# Substitutions in a minibinder against 8-oxo-dGTP diphosphatase

The target was a bacterial 8-oxo-dGTP diphosphatase.

Target sequence: MKKPHYEVTAGIILKKEKVLIALRPKAGHFGGLWEFPGGKRKDEESLEACLAREINEELGIHISVDKPFMVVKQSYPEFHITLHAFLCTHLRGDPKPIGCEDFRWVKIGKLNSFSFPEADKKIVEALAYI

Starting binder sequence: QESGRLTPEQRRQARSLYESARRLLEARGETDDEVILERTLRVVREFFGPENAGEARRLFLRAAQ

Predicted structure:
């Protein structure tokens, strides 16, 4: 059987010179790792609408999804993903850890102090080159 | 010549990357066009391949006009 392939969104959510990252729940895939928050697309919505909805549901904040940043294709033993990363702006609300263990506002230059899944590491690397 | 050739999709992605890099750098107080260009080209070399940097550079310079 072919591995499943997921279309996944990720938000590079900016507030001044910091970006928001979320700690994944310990149980499940990539437990205990940090991530750029987002989620799998539902079939009937745009990637941008999906991202805005997921961020509101997971963290309780409102964002604008501003520009595509990059697309990362990653193979894992059990599945493939296409991770669509977008630059986003924090509009209002204080984050709450509704769907994650924790969250941090982190300067881009300090992101390499955190552990990320392989796909998210590529986003961190790209941000570091900039 | 050894230069790669960006597909239409790759050109669109590279343009988006350059626009995003500018925004990120401007948010940190960096507005020098040459710095923004060179930082974006670092990402192009890593993620699109170094052979595509020449085409990407030309693409970004035309966009800056």

All structures and outcomes here were predicted by computation, and none has been tested experimentally.

## 1. L17S + R28I

In binder helix 1, L17 packed against target F69, and R28 hydrogen-bonded to the backbone of target I130. The variant ranked far lower than the starting design and had no reliable pose. Serine offers little nonpolar surface and the isoleucine side chain cannot donate a hydrogen bond, so either change could have been responsible.

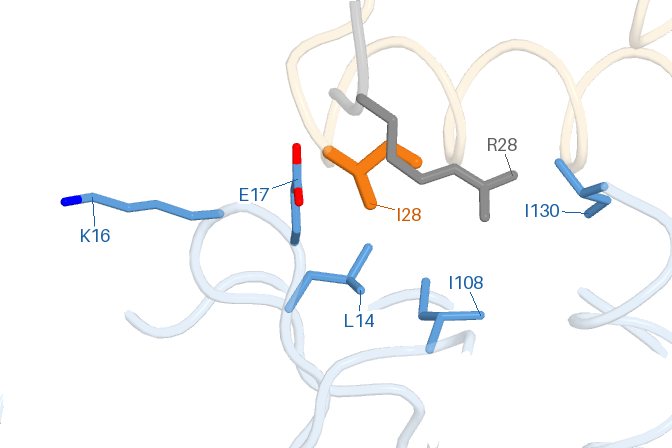
R28I near target L14, K16, E17 and I130, with the old side chain in gray, the new one in orange and target residues in blue. Only one of the repeated predictions is pictured each time, with dashes for its possible hydrogen bonds; only those that persist from model to model count as bonds in the text.

## 2. L17M + E19D

L17 lay against target F69, while nearby binder E19 formed a salt bridge with target K67. This pair also ranked far lower, with its placement uncertain. Although both substitutions were conservative, flexible methionine may have packed less snugly, or the shorter aspartate may have fallen short of the lysine.

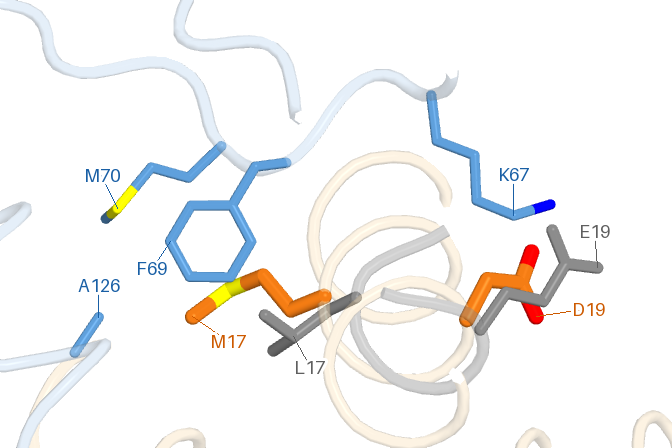
L17M + E19D with target K67, F69, M70 and A126.

## 3. S20T + E46R

Binder S20 hydrogen-bonded to the backbone of target P68 and touched F69 and L87. In helix 2, E46 rested on target Y129, close to the like-charged E125. The ranking dropped sharply, and no dependable pose emerged. Threonine's extra methyl group may have crowded the serine site, outweighing any benefit from reversing the charge at position 46.

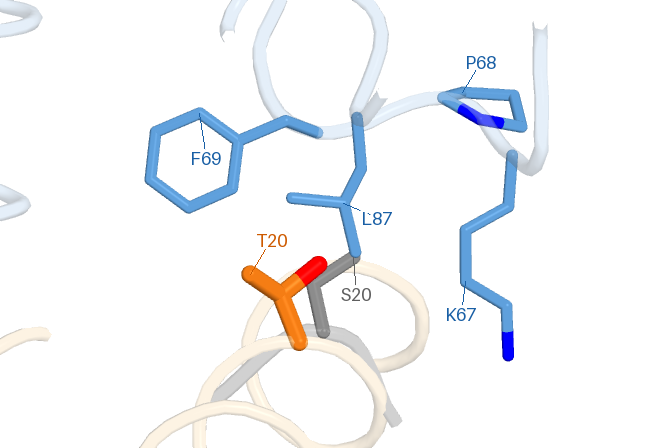
S20T with target K67, P68, F69 and L87.

## 4. L25R + R39Y

Binder L25 and R39 both packed against target I130, and R39 also hydrogen-bonded to its backbone. The variant ranked much lower and could not be placed with confidence. A charge in place of leucine, or a rigid ring in place of arginine, probably disturbed the fit around this last residue of the target chain.

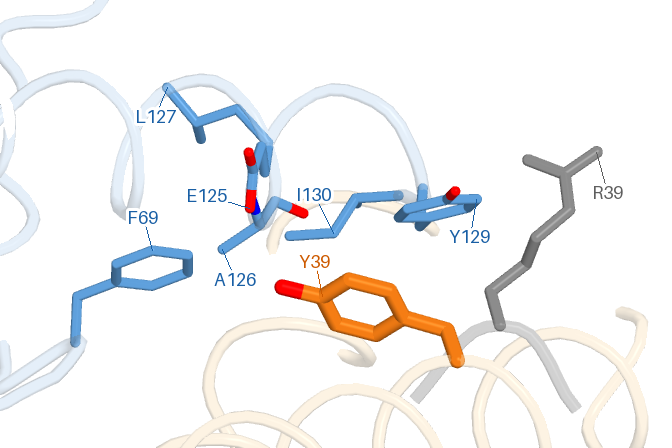
R39Y with target A126, L127, Y129 and I130.

## 5. V43N + F47D

In binder helix 2, V43 touched target A126 and I130, while F47 covered target M70, K122, E125 and A126. Substituting both ranked far lower and left the pose unresolved. Polar side chains likely suited this largely nonpolar patch poorly, and aspartate may also have been repelled by E125.

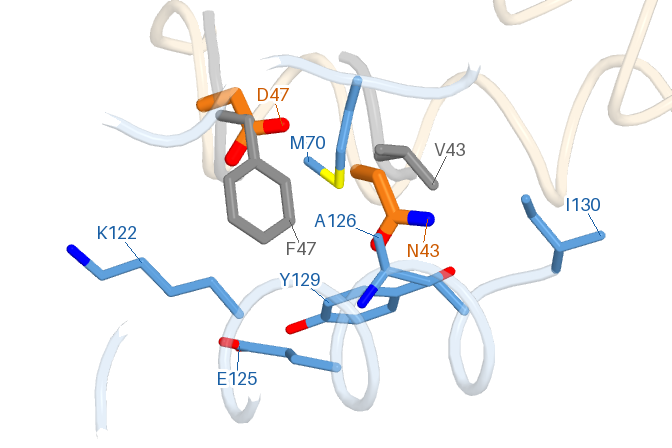
V43N + F47D laid onto the earlier design's pose, with target M70, K122, E125, A126 and I130.

## 6. L17F + R42K

Binder L17 contacted target F69, and R42 in helix 2 packed on target Y129. The variant ranked lower, though by less than its predecessors, and again lacked a trustworthy pose. Phenylalanine may have been too bulky, or lysine may have missed the flat guanidinium group with which arginine can lie against a ring.

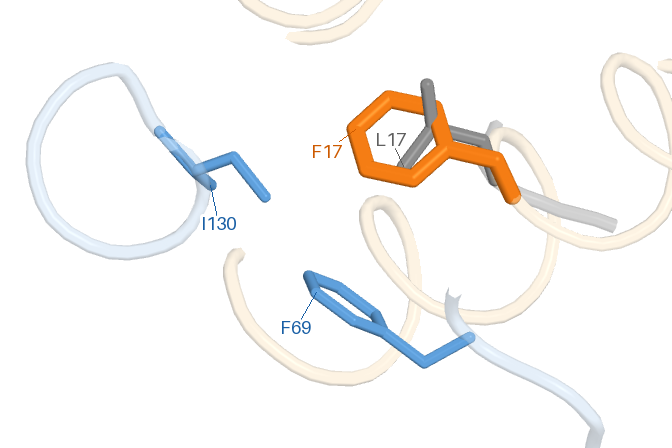
L17F with target F69 and I130.

## 7. F48M + A53L

Neither F48 in binder helix 2 nor A53 in helix 3 touched the target consistently. The variant ranked higher and replaced the starting sequence as the working design. The new side chains also stayed off the target, and binder F47 lost its contact with target E125. Contacts did not explain the gain, which may have come from packing within the binder.

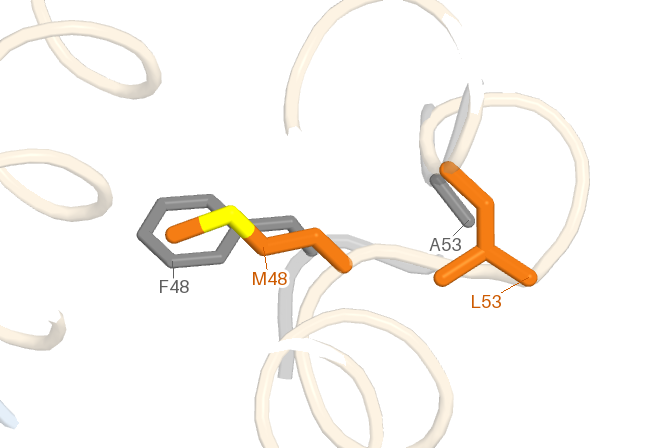
F48M + A53L, with no target residue close enough to draw.

## 8. D33P + A63L

D33 in binder helix 2 and A63 in helix 3 likewise had no lasting target contact. This pair ranked higher than the working design and was carried forward. Neither new residue engaged the target, but binder R23 now packed on target K67, and F47 regained target E125. Proline can stabilize the start of a helix, so an indirect effect was plausible, although its share could not be separated from leucine's.

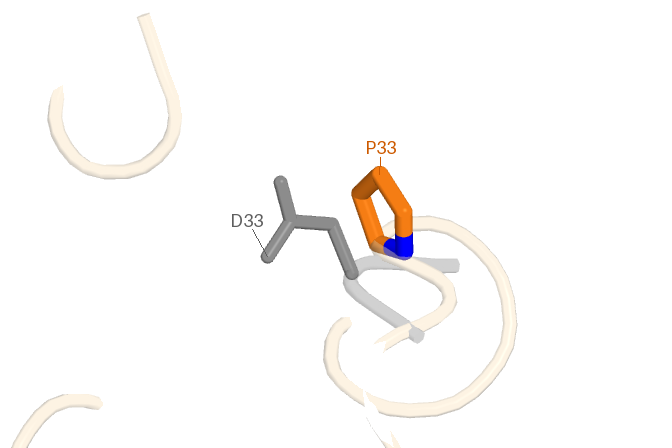
D33P, with no target residue near enough to show.

## 9. L25W + F47M

Binder L25 packed on target I130, and F47 spanned target M70, K122, E125 and A126. A much lower ranking followed. W25 hydrogen-bonded to the I130 backbone in place of the packing contact, M47 kept only M70 and A126, and binder L24 lost target L87. The new hydrogen bond apparently did not make up for the reduced packing.

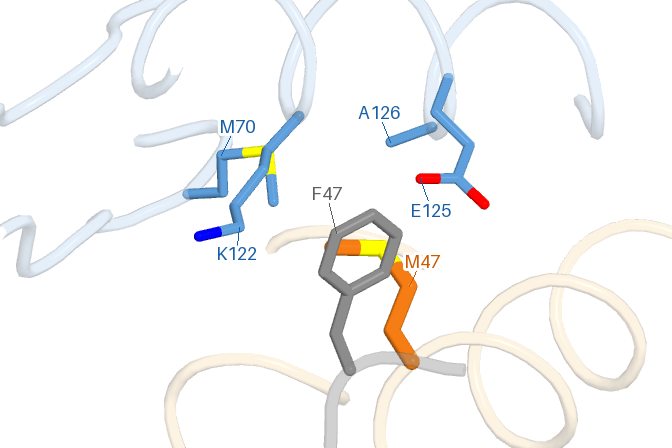
F47M with target M70, K122, E125 and A126.

## 10. S16V + E19M

In binder helix 1, S16 touched target P68, while E19 by now only grazed target K67. The variant ranked far below the working design. V16 reached both P68 and F69, and M19 remained marginal, but binder L17 lost F69 and S20 lost its hydrogen bond to the P68 backbone. The branched valine may have nudged the helix out of position.

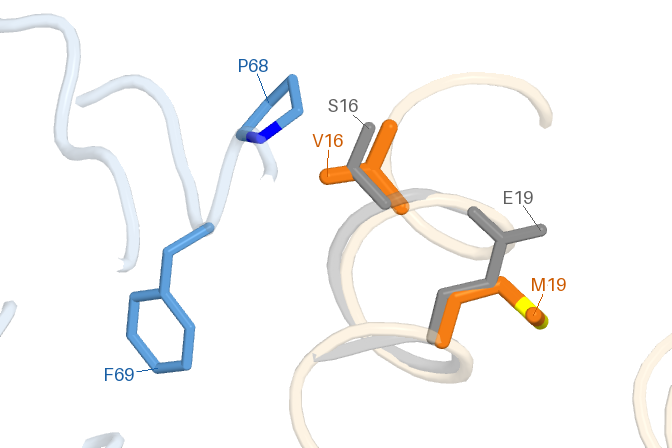
S16V + E19M with target P68 and F69.

## 11. E19I + R28N

Binder E19 made slight contact with target K67, and R28 bonded to the backbone of target I130. The result ranked far lower, without a credible pose. Asparagine may have been too short to preserve that bond, consistent with the earlier variant containing R28I, although isoleucine at position 19 could also have contributed.

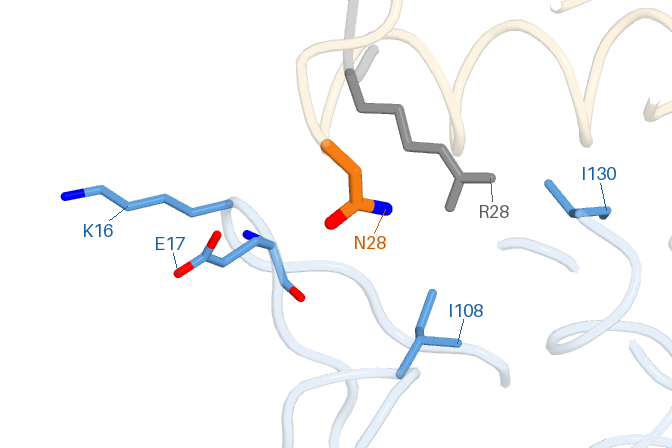
R28N with target K16, E17, I108 and I130.

## 12. L37I + E46D

In binder helix 2, L37 had no persistent target contact, while E46 packed on target Y129 near E125. The variant ranked higher and became the working design. I37 stayed off the target, whereas D46 kept the packing and added a hydrogen bond to Y129. It remained near E125, and binder F47 again lost contact with that residue. The shorter acid may have met the tyrosine better, but L37I was not tested separately.

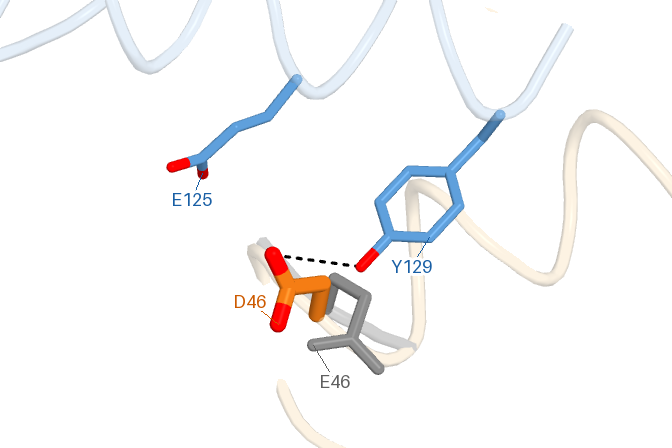
E46D with target E125 and Y129.

## 13. E19N + A21V

Binder E19 only brushed target K67, while A21 sat against target I130. The ranking fell steeply, and the pose was uncertain. Valine may have been too large for the space beside I130. However, every variant altering E19 ranked far lower, so that position may have mattered more than its contacts suggested.

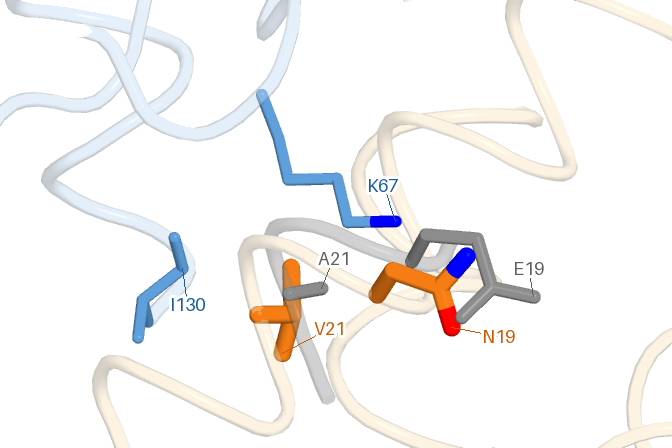
E19N + A21V with target K67 and I130.

## 14. L17K + D46I

Binder L17 packed on target F69, and D46 both touched and hydrogen-bonded to target Y129. This variant ranked much lower and found no convincing placement. Lysine brought a charge to a nonpolar contact, and isoleucine could not keep the hydrogen bond, so both probably carried a cost.

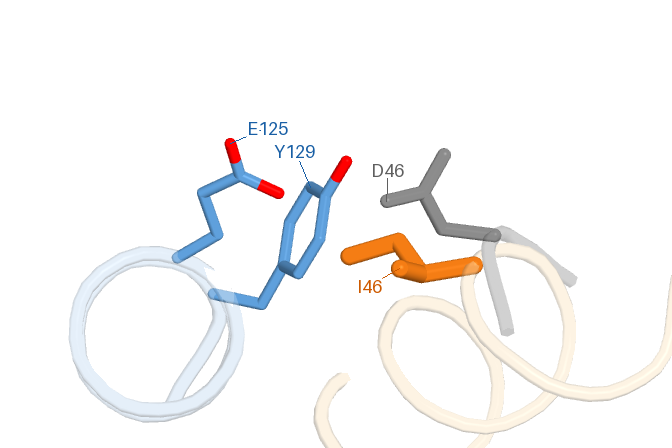
D46I laid onto the earlier design's pose, with target E125 and Y129.

## 15. A21P + R23K

Binder A21 touched target I130. R23 formed a salt bridge with target D66, hydrogen-bonded to T89 and packed on D66, K67 and L87. The pair ranked far lower, with no reliable pose. Proline likely disrupted the middle of helix 1, and lysine may have been unable to reach D66 and T89 at once.

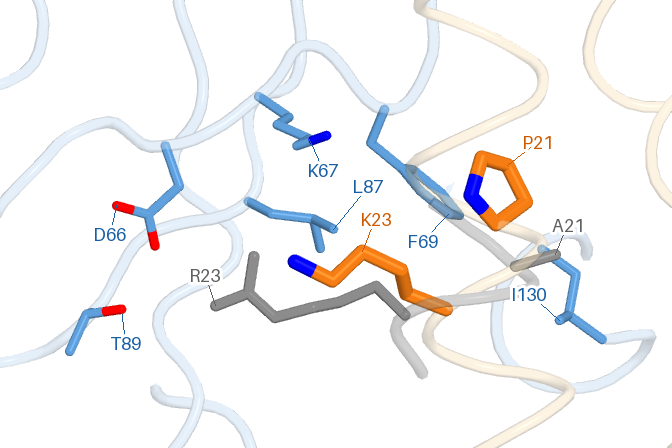
A21P + R23K with target D66, K67, L87, T89 and I130.

## 16. R39I + D46F

In binder helix 2, R39 packed on target I130 and bonded to its backbone, while D46 hydrogen-bonded to target Y129. Replacing them ranked far lower and left the placement in doubt. Neither new side chain could form those bonds, and added nonpolar surface apparently did not compensate.

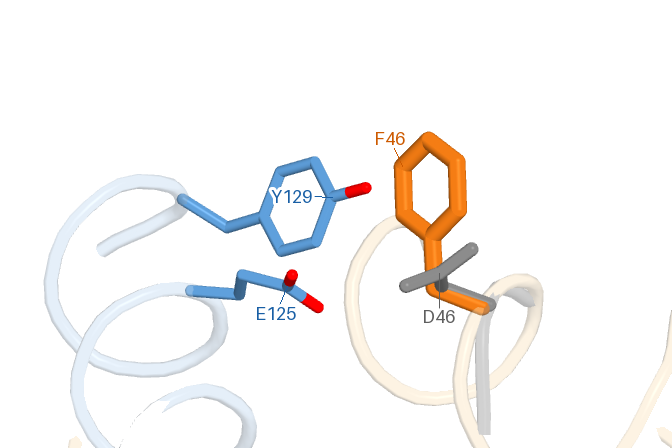
D46F laid onto the earlier design's pose, with target E125 and Y129.

## The final design and what the predictions favor

The best design was variant 12, carrying D33P + L37I + E46D + F48M + A53L + A63L. It ranked far higher than the start and had a confidently predicted interface.

Final binder sequence: QESGRLTPEQRRQARSLYESARRLLEARGETDPEVIIERTLRVVRDFMGPENLGEARRLFLRLAQ

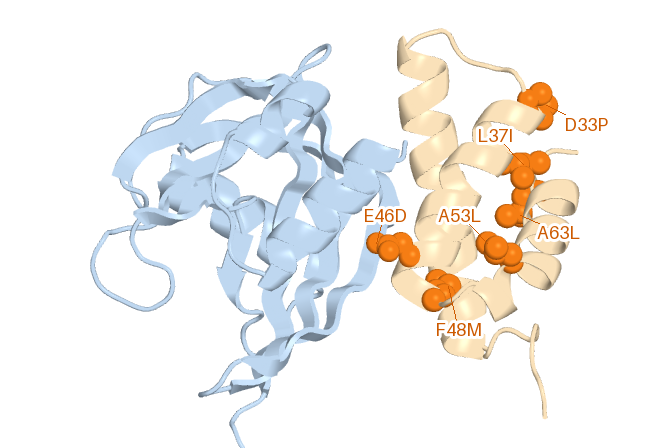
The final complex, with the target in pale blue, the binder in pale orange and side chains that differ from the start as orange spheres.

Because substitutions came in pairs, preferences at single positions remained inferences. The predictions favored nonpolar binder residues across the target's strands and last helix: L17 on F69, L24 on L14, L87 and I130, L25 on I130, V43 on A126, Y129 and I130, and aromatic F47 on M70, K122 and A126. Small side chains suited binder positions 16, 20 and 21, with S20 bonding to the target P68 backbone.

Around this patch, the predictions favored binder R23 for target D66 and T89, R28 and R39 for the I130 backbone, and R42 and D46 for Y129, with E19 left intact. They disfavored polar or charged groups in the nonpolar patch, extra bulk at the small positions, proline within helix 1 and even conservative replacement of the contacting arginines. Five of the six retained substitutions made no steady target contact, suggesting that this target was best approached by preserving the interface and refining the helices behind it.